# A minibinder against an Activator of Hsp90 ATPase homologue domain

The target surface covered by the binder was a patch of aromatic and aliphatic side chains, bordered by loops and helices bearing charged residues. It belonged to an Activator of Hsp90 ATPase homologue 1/2-like C-terminal domain-containing protein from Alphaproteobacteria.

Target sequence: MVEDIQSVIEIAAPRDQVWRAVTEPDLVGQWMGCLRFLPAPGHIFYLQPDRPRREADDVTDAIACRIEIVDRPRRISFSWGFPETPDTFVDIRLSNISGGTHVRLTHSGWDQFDDRETEHVRGGLGHAWHTVALPALRAVAERLA

Starting 92-residue binder: SKKKKRRAFIMLKSALGWTLYILGQKYYGANGIEFDVSVEELSEITLKFILEVDGETLIKVVDDDGNVVIYYNEENESFDNIVDALKDFFSQ

Computed backbone of the complex, before any changes:
């Protein structure tokens, strides 16, 4: 069975401050690098690593992400559509803890695939969530003081 | 299958591109790292990437036999060198 990506961090900031970091377009861009982000169910935003296309607001070959759930201040989820690929799904949940906020990220839907090449992509992406994206989220959220 | 390998290569390119972009934002601010990859190698090469950041940034891209074709160790190379190496690799 292909496992979900799961990653957990603790952020030394109130949950409402972390919520701003995962929903406000300017803040989300700082840790997730996205175009056209709005925290509204049904809205589509994009991850475009190609700088000329990103600067031109050109979404050709970008990862397309549709907002699915916005449950302020606890949960935001969105689909994750690699080009020419069935969607996977990202779920971010926030809960209060002593001294801050617990963040749980789940990236699911990998059980749609049965090839080892895609399993390696999943593994690398899980590492990227844990070691790059979520630490950047923590930095954004904590500096909002 | 050949279709599955092509799909996985597209996913790898997109995931790697996104990862390098957000990693570049971390080190270089809002401008990030320019990452432009031509897809000239399809389906016959299985590529995977590994990132490690436990006090050290490590990026590996390996082939089907487990041979490392691209390697980054933060102690020995700048992040810019990895971007250039990836551009060179994918441009072949």
């Amino acid at each position: 069975m292909v496992e979900d990506i799961q990653s957990v961090i603790e952020i030394a900031a109130p949950r409402d401050q972390v919520w701003r970091a995962v929903t406000e377009p300017d803040l989300v861009g700082q840790w997730m690098g996205c175009l056209r982000f709005l925290p509204a169910p049904g809205h589509i935003f994009y991850l475009q690593p190609d700088r000329p296309r990103r600067e031109a607001d050109d979404v050709t070959d970008a990862i397309a992400c549709r907002i699915e759930i916005v449950d302020r201040p606890r949960r935001i989820s969105f689909s994750w559509g690699f080009p020419e690929t069935p969607d996977t799904f990202v779920d971010i949940r926030l809960s209060n803890i002593s001294g801050g906020t617990h963040v749980r990220l789940t990236h699911s839907g990998w059980d749609q695939f049965d090839d080892r090449e895609t399993e390696h992509v999943r593994g690398g992406l899980g590492h990227a969530w844990h070691t790059v994206a979520l630490p950047a989220l923590r930095a954004v959220a904590e500096r909002l003081a | 299958s050949k279709k599955k390998k092509r799909r996985a290569f597209i996913m790898l390119k997109s995931a790697l591109g996104w990862t390098l972009y957000i990693l570049g934002q971390k080190y270089y601010g809002a401008n990030g790292i320019e990452f432009d990859v031509s897809v000239e190698e399809l389906s016959e090469i299985t590529l995977k990437f590994i990132l490690e950041v436990d006090g050290e940034t490590l990026i590996k891209v390996v082939d089907d036999d487990g041979n490392v074709v691209i390697y980054y160790n933060e102690e020995n190379e700048s992040f810019d060198n990895i971007v250039d190496a990836l551009k060179d690799f994918f441009s072949q």

All structures and binding outcomes here came from computation, not experiment. Each round mutated the best design so far, called the baseline, and was compared with it.

## The start of helix 1 and strand 2

In round 1, the modeled complex suggested that Lys4His left binding essentially unchanged. Near the start of binder helix 1, lysine had formed a salt bridge with target Asp114. Histidine lost it but still touched target Asp115, implying that the bridge contributed little.

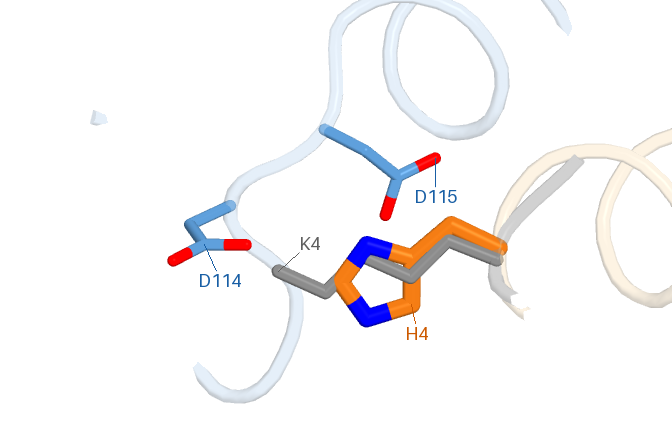
Lys4His beside target Asp114 and Asp115, with the old side chain gray, the new one orange and target residues blue. These views use one predicted model apiece and draw its polar contacts as dashes; a bond that most other predictions lack is treated as absent in the text.

The binder carrying Phe49Thr was predicted to bind far less well than the baseline. On strand 2, the phenylalanine had rested against target Gly124, whereas the variant could not be placed reliably. A small polar residue may have been a poor substitute for a ring covering exposed backbone.

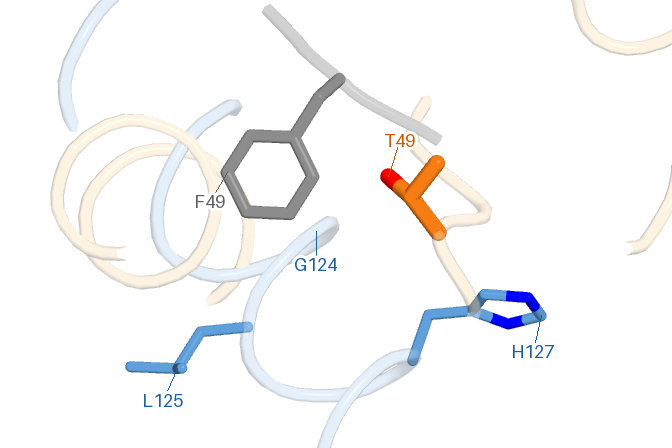
Phe49Thr overlaid on the earlier design's pose, with target Gly124, Leu125 and His127.

## The middle and end of helix 1

Predicted affinity rose sharply with Gly17Phe. Glycine had only grazed target Pro49, while phenylalanine lay against both Pro49 and Asp50, plausibly filling a gap with a ring well suited to proline. The binder repositioned: its Trp18 reached target Met32 and its Glu34 paired with target Arg51, although its Gln25 lost a hydrogen bond. This variant became the baseline.

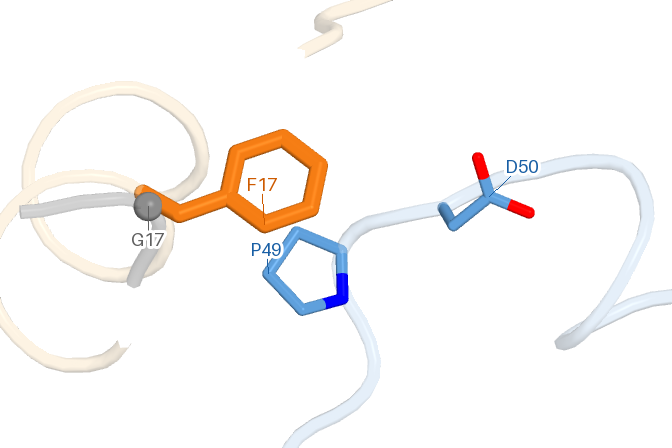
Gly17Phe with target Pro49 and Asp50.

Modeling indicated that Phe17Lys with Gln25His loosened binding greatly. Binder Lys17 kept target Pro49 but lost Asp50, and His25 bonded to the target backbone at Gln30 instead of Gly29. The binder moved and lost polar links to target Arg51. Removing the ring was a plausible cause, but the two mutations were not separated.

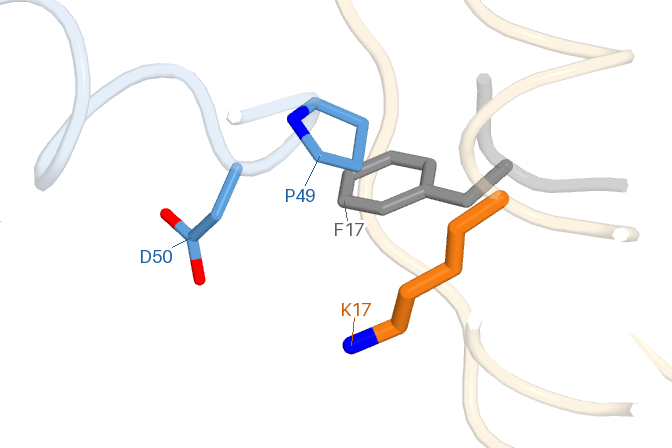
Phe17Lys with target Pro49 and Asp50.

## Strand 1, the C-terminus and helix 2

In round 5, the Val39Ala binder fell far short of the baseline in predicted binding. Neither residue at this strand 1 position touched the target consistently, yet the binder resettled, separating its Phe17 from target Asp50 and breaking its Glu34 bridge to target Arg51. Direct contacts did not explain this; valine may have supported the binder's fold.

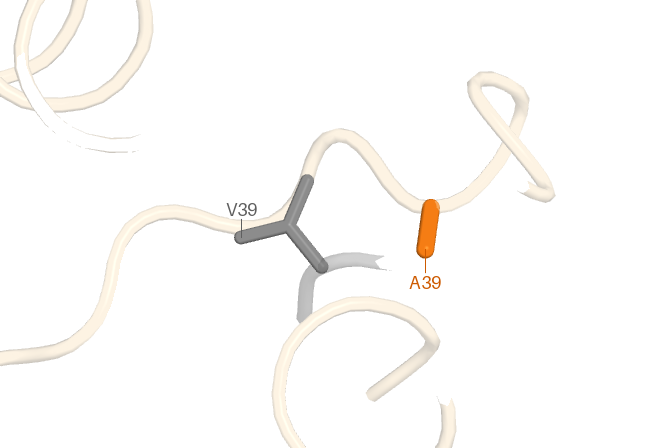
Val39Ala, with the old binder overlaid on the new pose and no target residue close enough to draw.

Predicted affinity stayed about the same with Gln92His. Neither version of the binder's last residue made lasting target contact. Binder Gln25 regained a hydrogen bond to the backbone of target Gln30 without evident benefit, and the mutation was not kept.

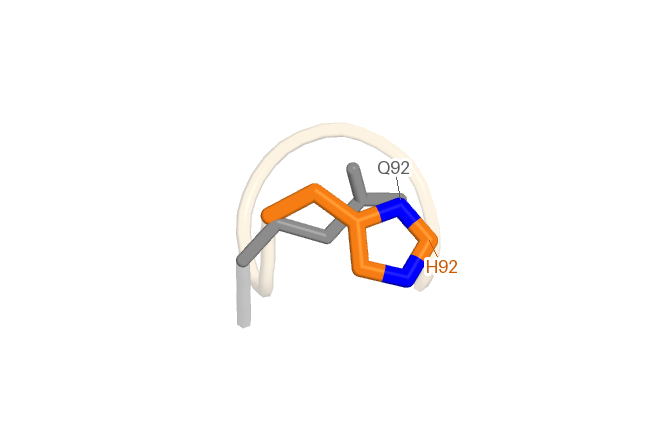
Gln92His, with no target residue close enough to draw.

The modeled complex suggested that Ala85Ile tightened binding. On helix 2, alanine had made no sustained contact, whereas isoleucine reached target Val132, probably extending the hydrophobic interface. Binder Asp88 and Phe89 also met target His127 and Gly124, respectively, while helix 1 gained and lost contacts. Ala85Ile joined Gly17Phe in the baseline.

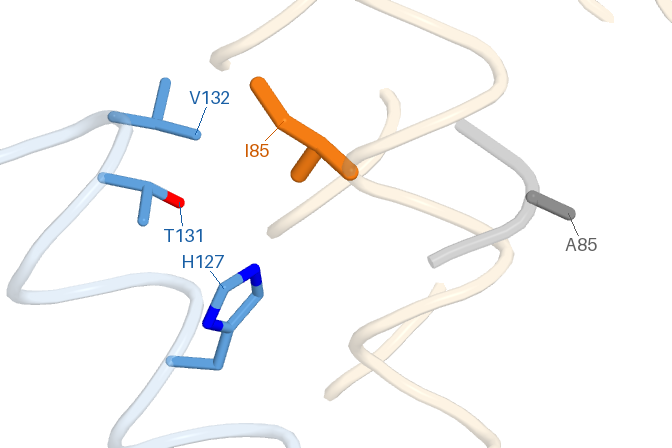
Ala85Ile with target His127, Thr131 and Val132, the old binder overlaid on the new pose.

## Along helix 1 and the following loop

With Lys4Arg and Phe17Ile together, the binder was predicted to underperform the baseline by a wide margin. The original residues had engaged target Asp114 and the Pro49–Asp50 segment, respectively, but the variant gave no dependable bound arrangement. Arginine preserves the charge, so suspicion fell on replacing a flat ring with a branched chain, though neither mutation was tested alone.

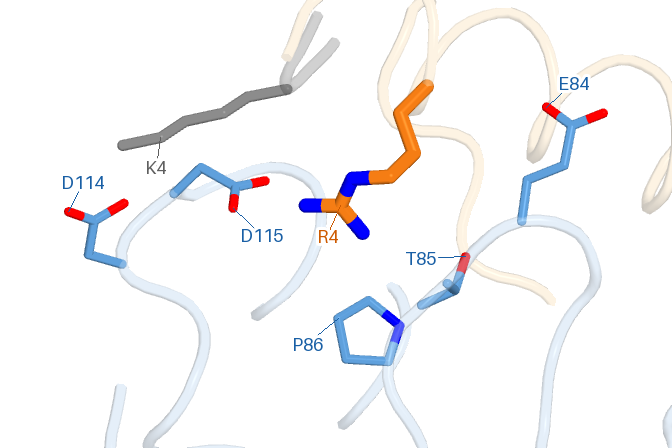
Lys4Arg overlaid on the earlier design's pose, with target Glu84, Thr85, Pro86, Asp114 and Asp115.

Computed affinity dropped steeply with Trp18Gln. The tryptophan had sat among target Leu47, Trp80, Leu125 and Trp129 and hydrogen-bonded to the backbone of Met32. Glutamine retained only Trp129, and the binder moved. This pocket appeared to need a large nonpolar surface along with a hydrogen-bond donor, both of which an indole ring supplies.

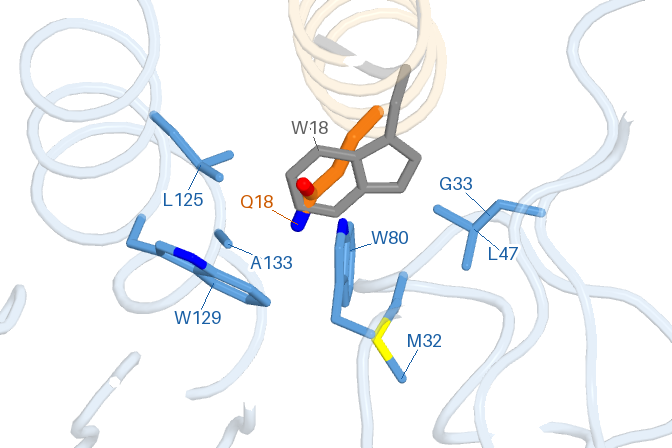
Trp18Gln with target Met32, Leu47, Trp80, Leu125 and Trp129.

In round 10, modeling indicated that Glu34Trp weakened binding substantially. The glutamate, in the loop after helix 1, had formed a salt bridge with target Arg51. Tryptophan found no stable partner, and in the altered pose binder Asp36 also lost packing against that arginine. Charge pairing seemed more useful here than bulk.

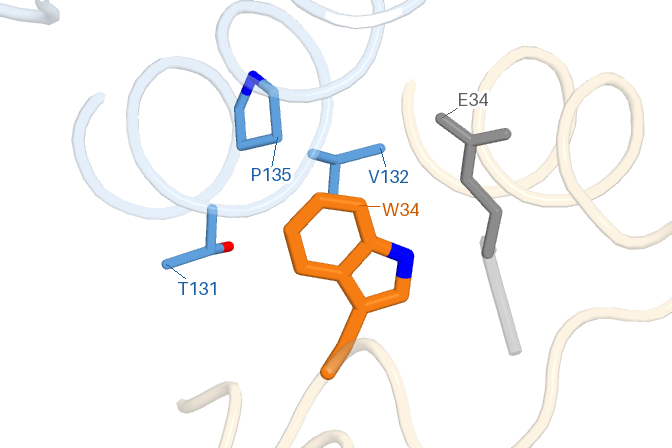
Glu34Trp with target Thr131, Val132 and Pro135, the old binder overlaid on the new pose.

The Lys26Leu binder trailed the baseline badly in predicted binding. Late in helix 1, the lysine had only skimmed target Thr131, Val132 and Pro135, yet its replacement left the binder's placement uncertain. Such marginal contacts did not account for the loss.

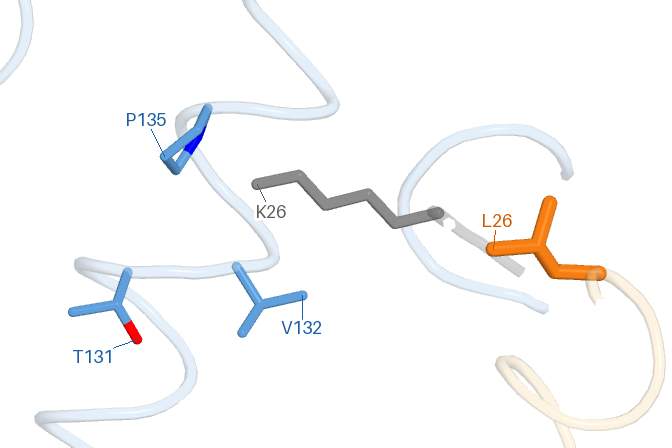
Lys26Leu overlaid on the earlier design's pose, with target Thr131, Val132 and Pro135.

## Helix 1 near target Phe82 and Phe113

Predicted affinity fell sharply with Arg7Lys. Arginine had lain along target Thr85 and Phe113 while forming a salt bridge with Asp115; lysine kept only Thr85. Positive charge alone was apparently insufficient, perhaps because arginine's longer reach and flat guanidinium group let it meet a ring and a carboxylate at once.

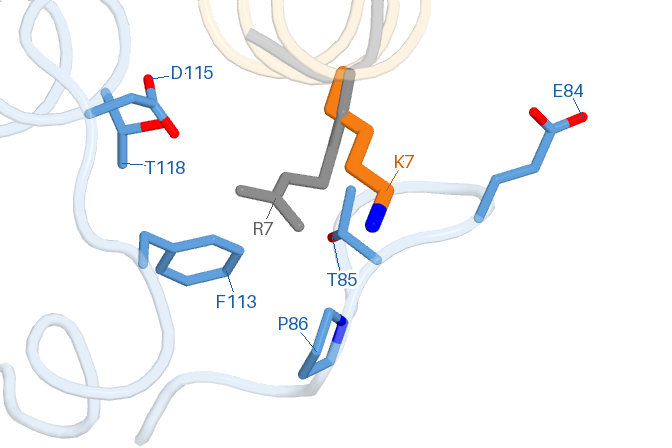
Arg7Lys with target residues including Thr85, Phe113 and Asp115.

The modeled complex pointed to much looser binding with Ala15Ile. Isoleucine kept alanine's contact with target Phe82 and added Leu125, but the binder was displaced. Its Met11 left target Phe113, its Phe17 left target Asp50, and its Asp36 lost a salt bridge to target Arg51. The added bulk probably kept the helix from seating as before.

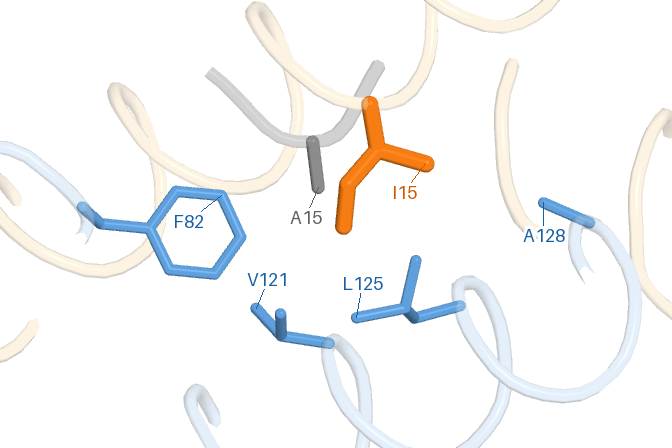
Ala15Ile with target Phe82, Val121, Leu125 and Ala128.

In round 14, the Met11Arg binder was expected to bind far more weakly than the baseline. Methionine had nestled among target Phe82, Thr85, Trp110, Phe113, Thr118 and Val121, and no trustworthy complex emerged with arginine. Burying a charge in this largely nonpolar pocket was the likely penalty.

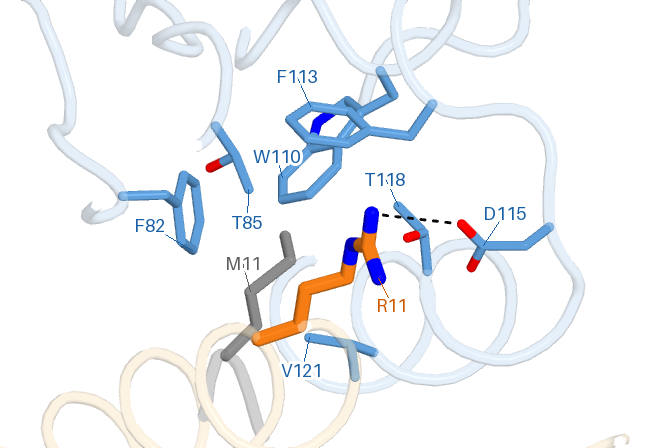
Met11Arg with target residues including Phe82, Trp110, Phe113 and Val121.

Predicted affinity went up with Ser14His and Ile22Leu together. Histidine kept serine's contacts with target Ile63 and Phe82, reached Pro83, and hydrogen-bonded to both the backbone and side chain of Asp61. Binder Lys13 gained a salt bridge to the same aspartate. Binder Leu22 touched target Met32, Val132 and Ala133, as isoleucine had. The new polar network offered a plausible explanation, but neither mutation could be credited alone. Both entered the baseline.

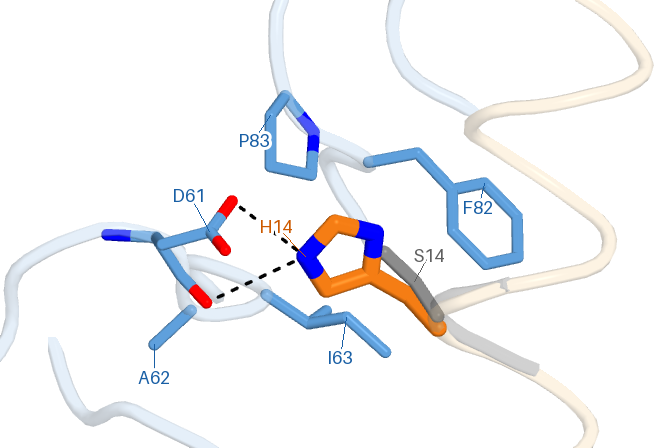
Ser14His with target Asp61, Ala62, Ile63, Phe82 and Pro83.

Modeling suggested that His14Ser with Phe17Ala greatly loosened binding. Serine lost target Asp61 and Pro83, the salt bridge from binder Lys13 disappeared, and alanine touched target Pro49 without reaching Asp50. Both smaller side chains covered less of the target, and either could have contributed. The baseline was retained.

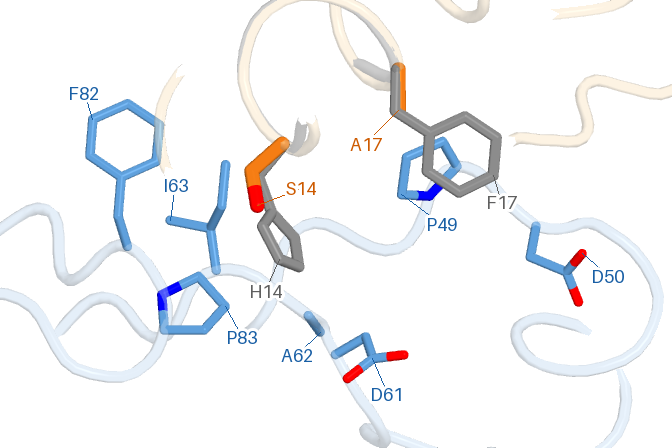
His14Ser and Phe17Ala with target Pro49, Asp50, Asp61, Ile63, Phe82 and Pro83.

## The complete interface

The best design came from round 15 and carried Ser14His, Gly17Phe, Ile22Leu and Ala85Ile. It was predicted to bind far better than the starting design, and its interface was modeled with confidence.

Final sequence: SKKKKRRAFIMLKHALFWTLYLLGQKYYGANGIEFDVSVEELSEITLKFILEVDGETLIKVVDDDGNVVIYYNEENESFDNIVDILKDFFSQ

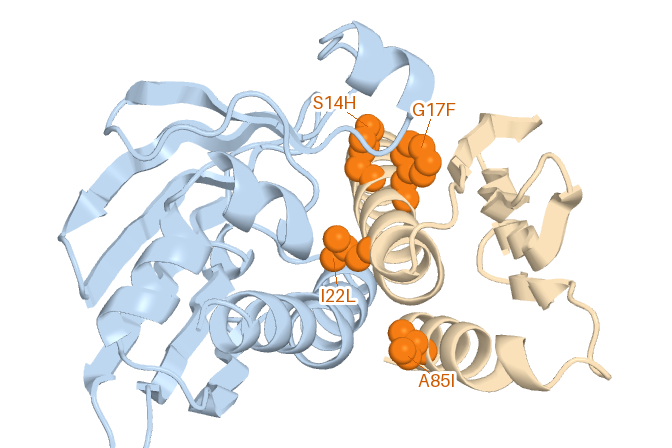
The whole final complex, with the target pale blue, the binder pale orange and side chains that differ from the start as orange spheres.

The predictions favored an interface carried by binder helix 1, with Met11 and Trp18 filling largely nonpolar pockets, a small alanine at position 15 between them, and an aromatic ring at position 17 against target Pro49 and Asp50. Aliphatic side chains at binder positions 22 and 85 suited the surface around target Val132. Around this core, the preferred polar partners were binder Arg7 for target Asp115, binder Glu34 for target Arg51 and, on evidence from paired mutations only, binder His14 for target Asp61.

The predictions disfavored a charge at binder position 11, added bulk at 15, a smaller polar residue at 18, loss of the acid at 34, and even the conservative change to lysine at 7. Histidine was tolerated at positions 4 and 92, but sparse target contact did not make a position safe to change. Binder Lys26, Val39 and Phe49 all lay outside the final set of contacts, yet the replacement tried at each sharply lowered predicted binding.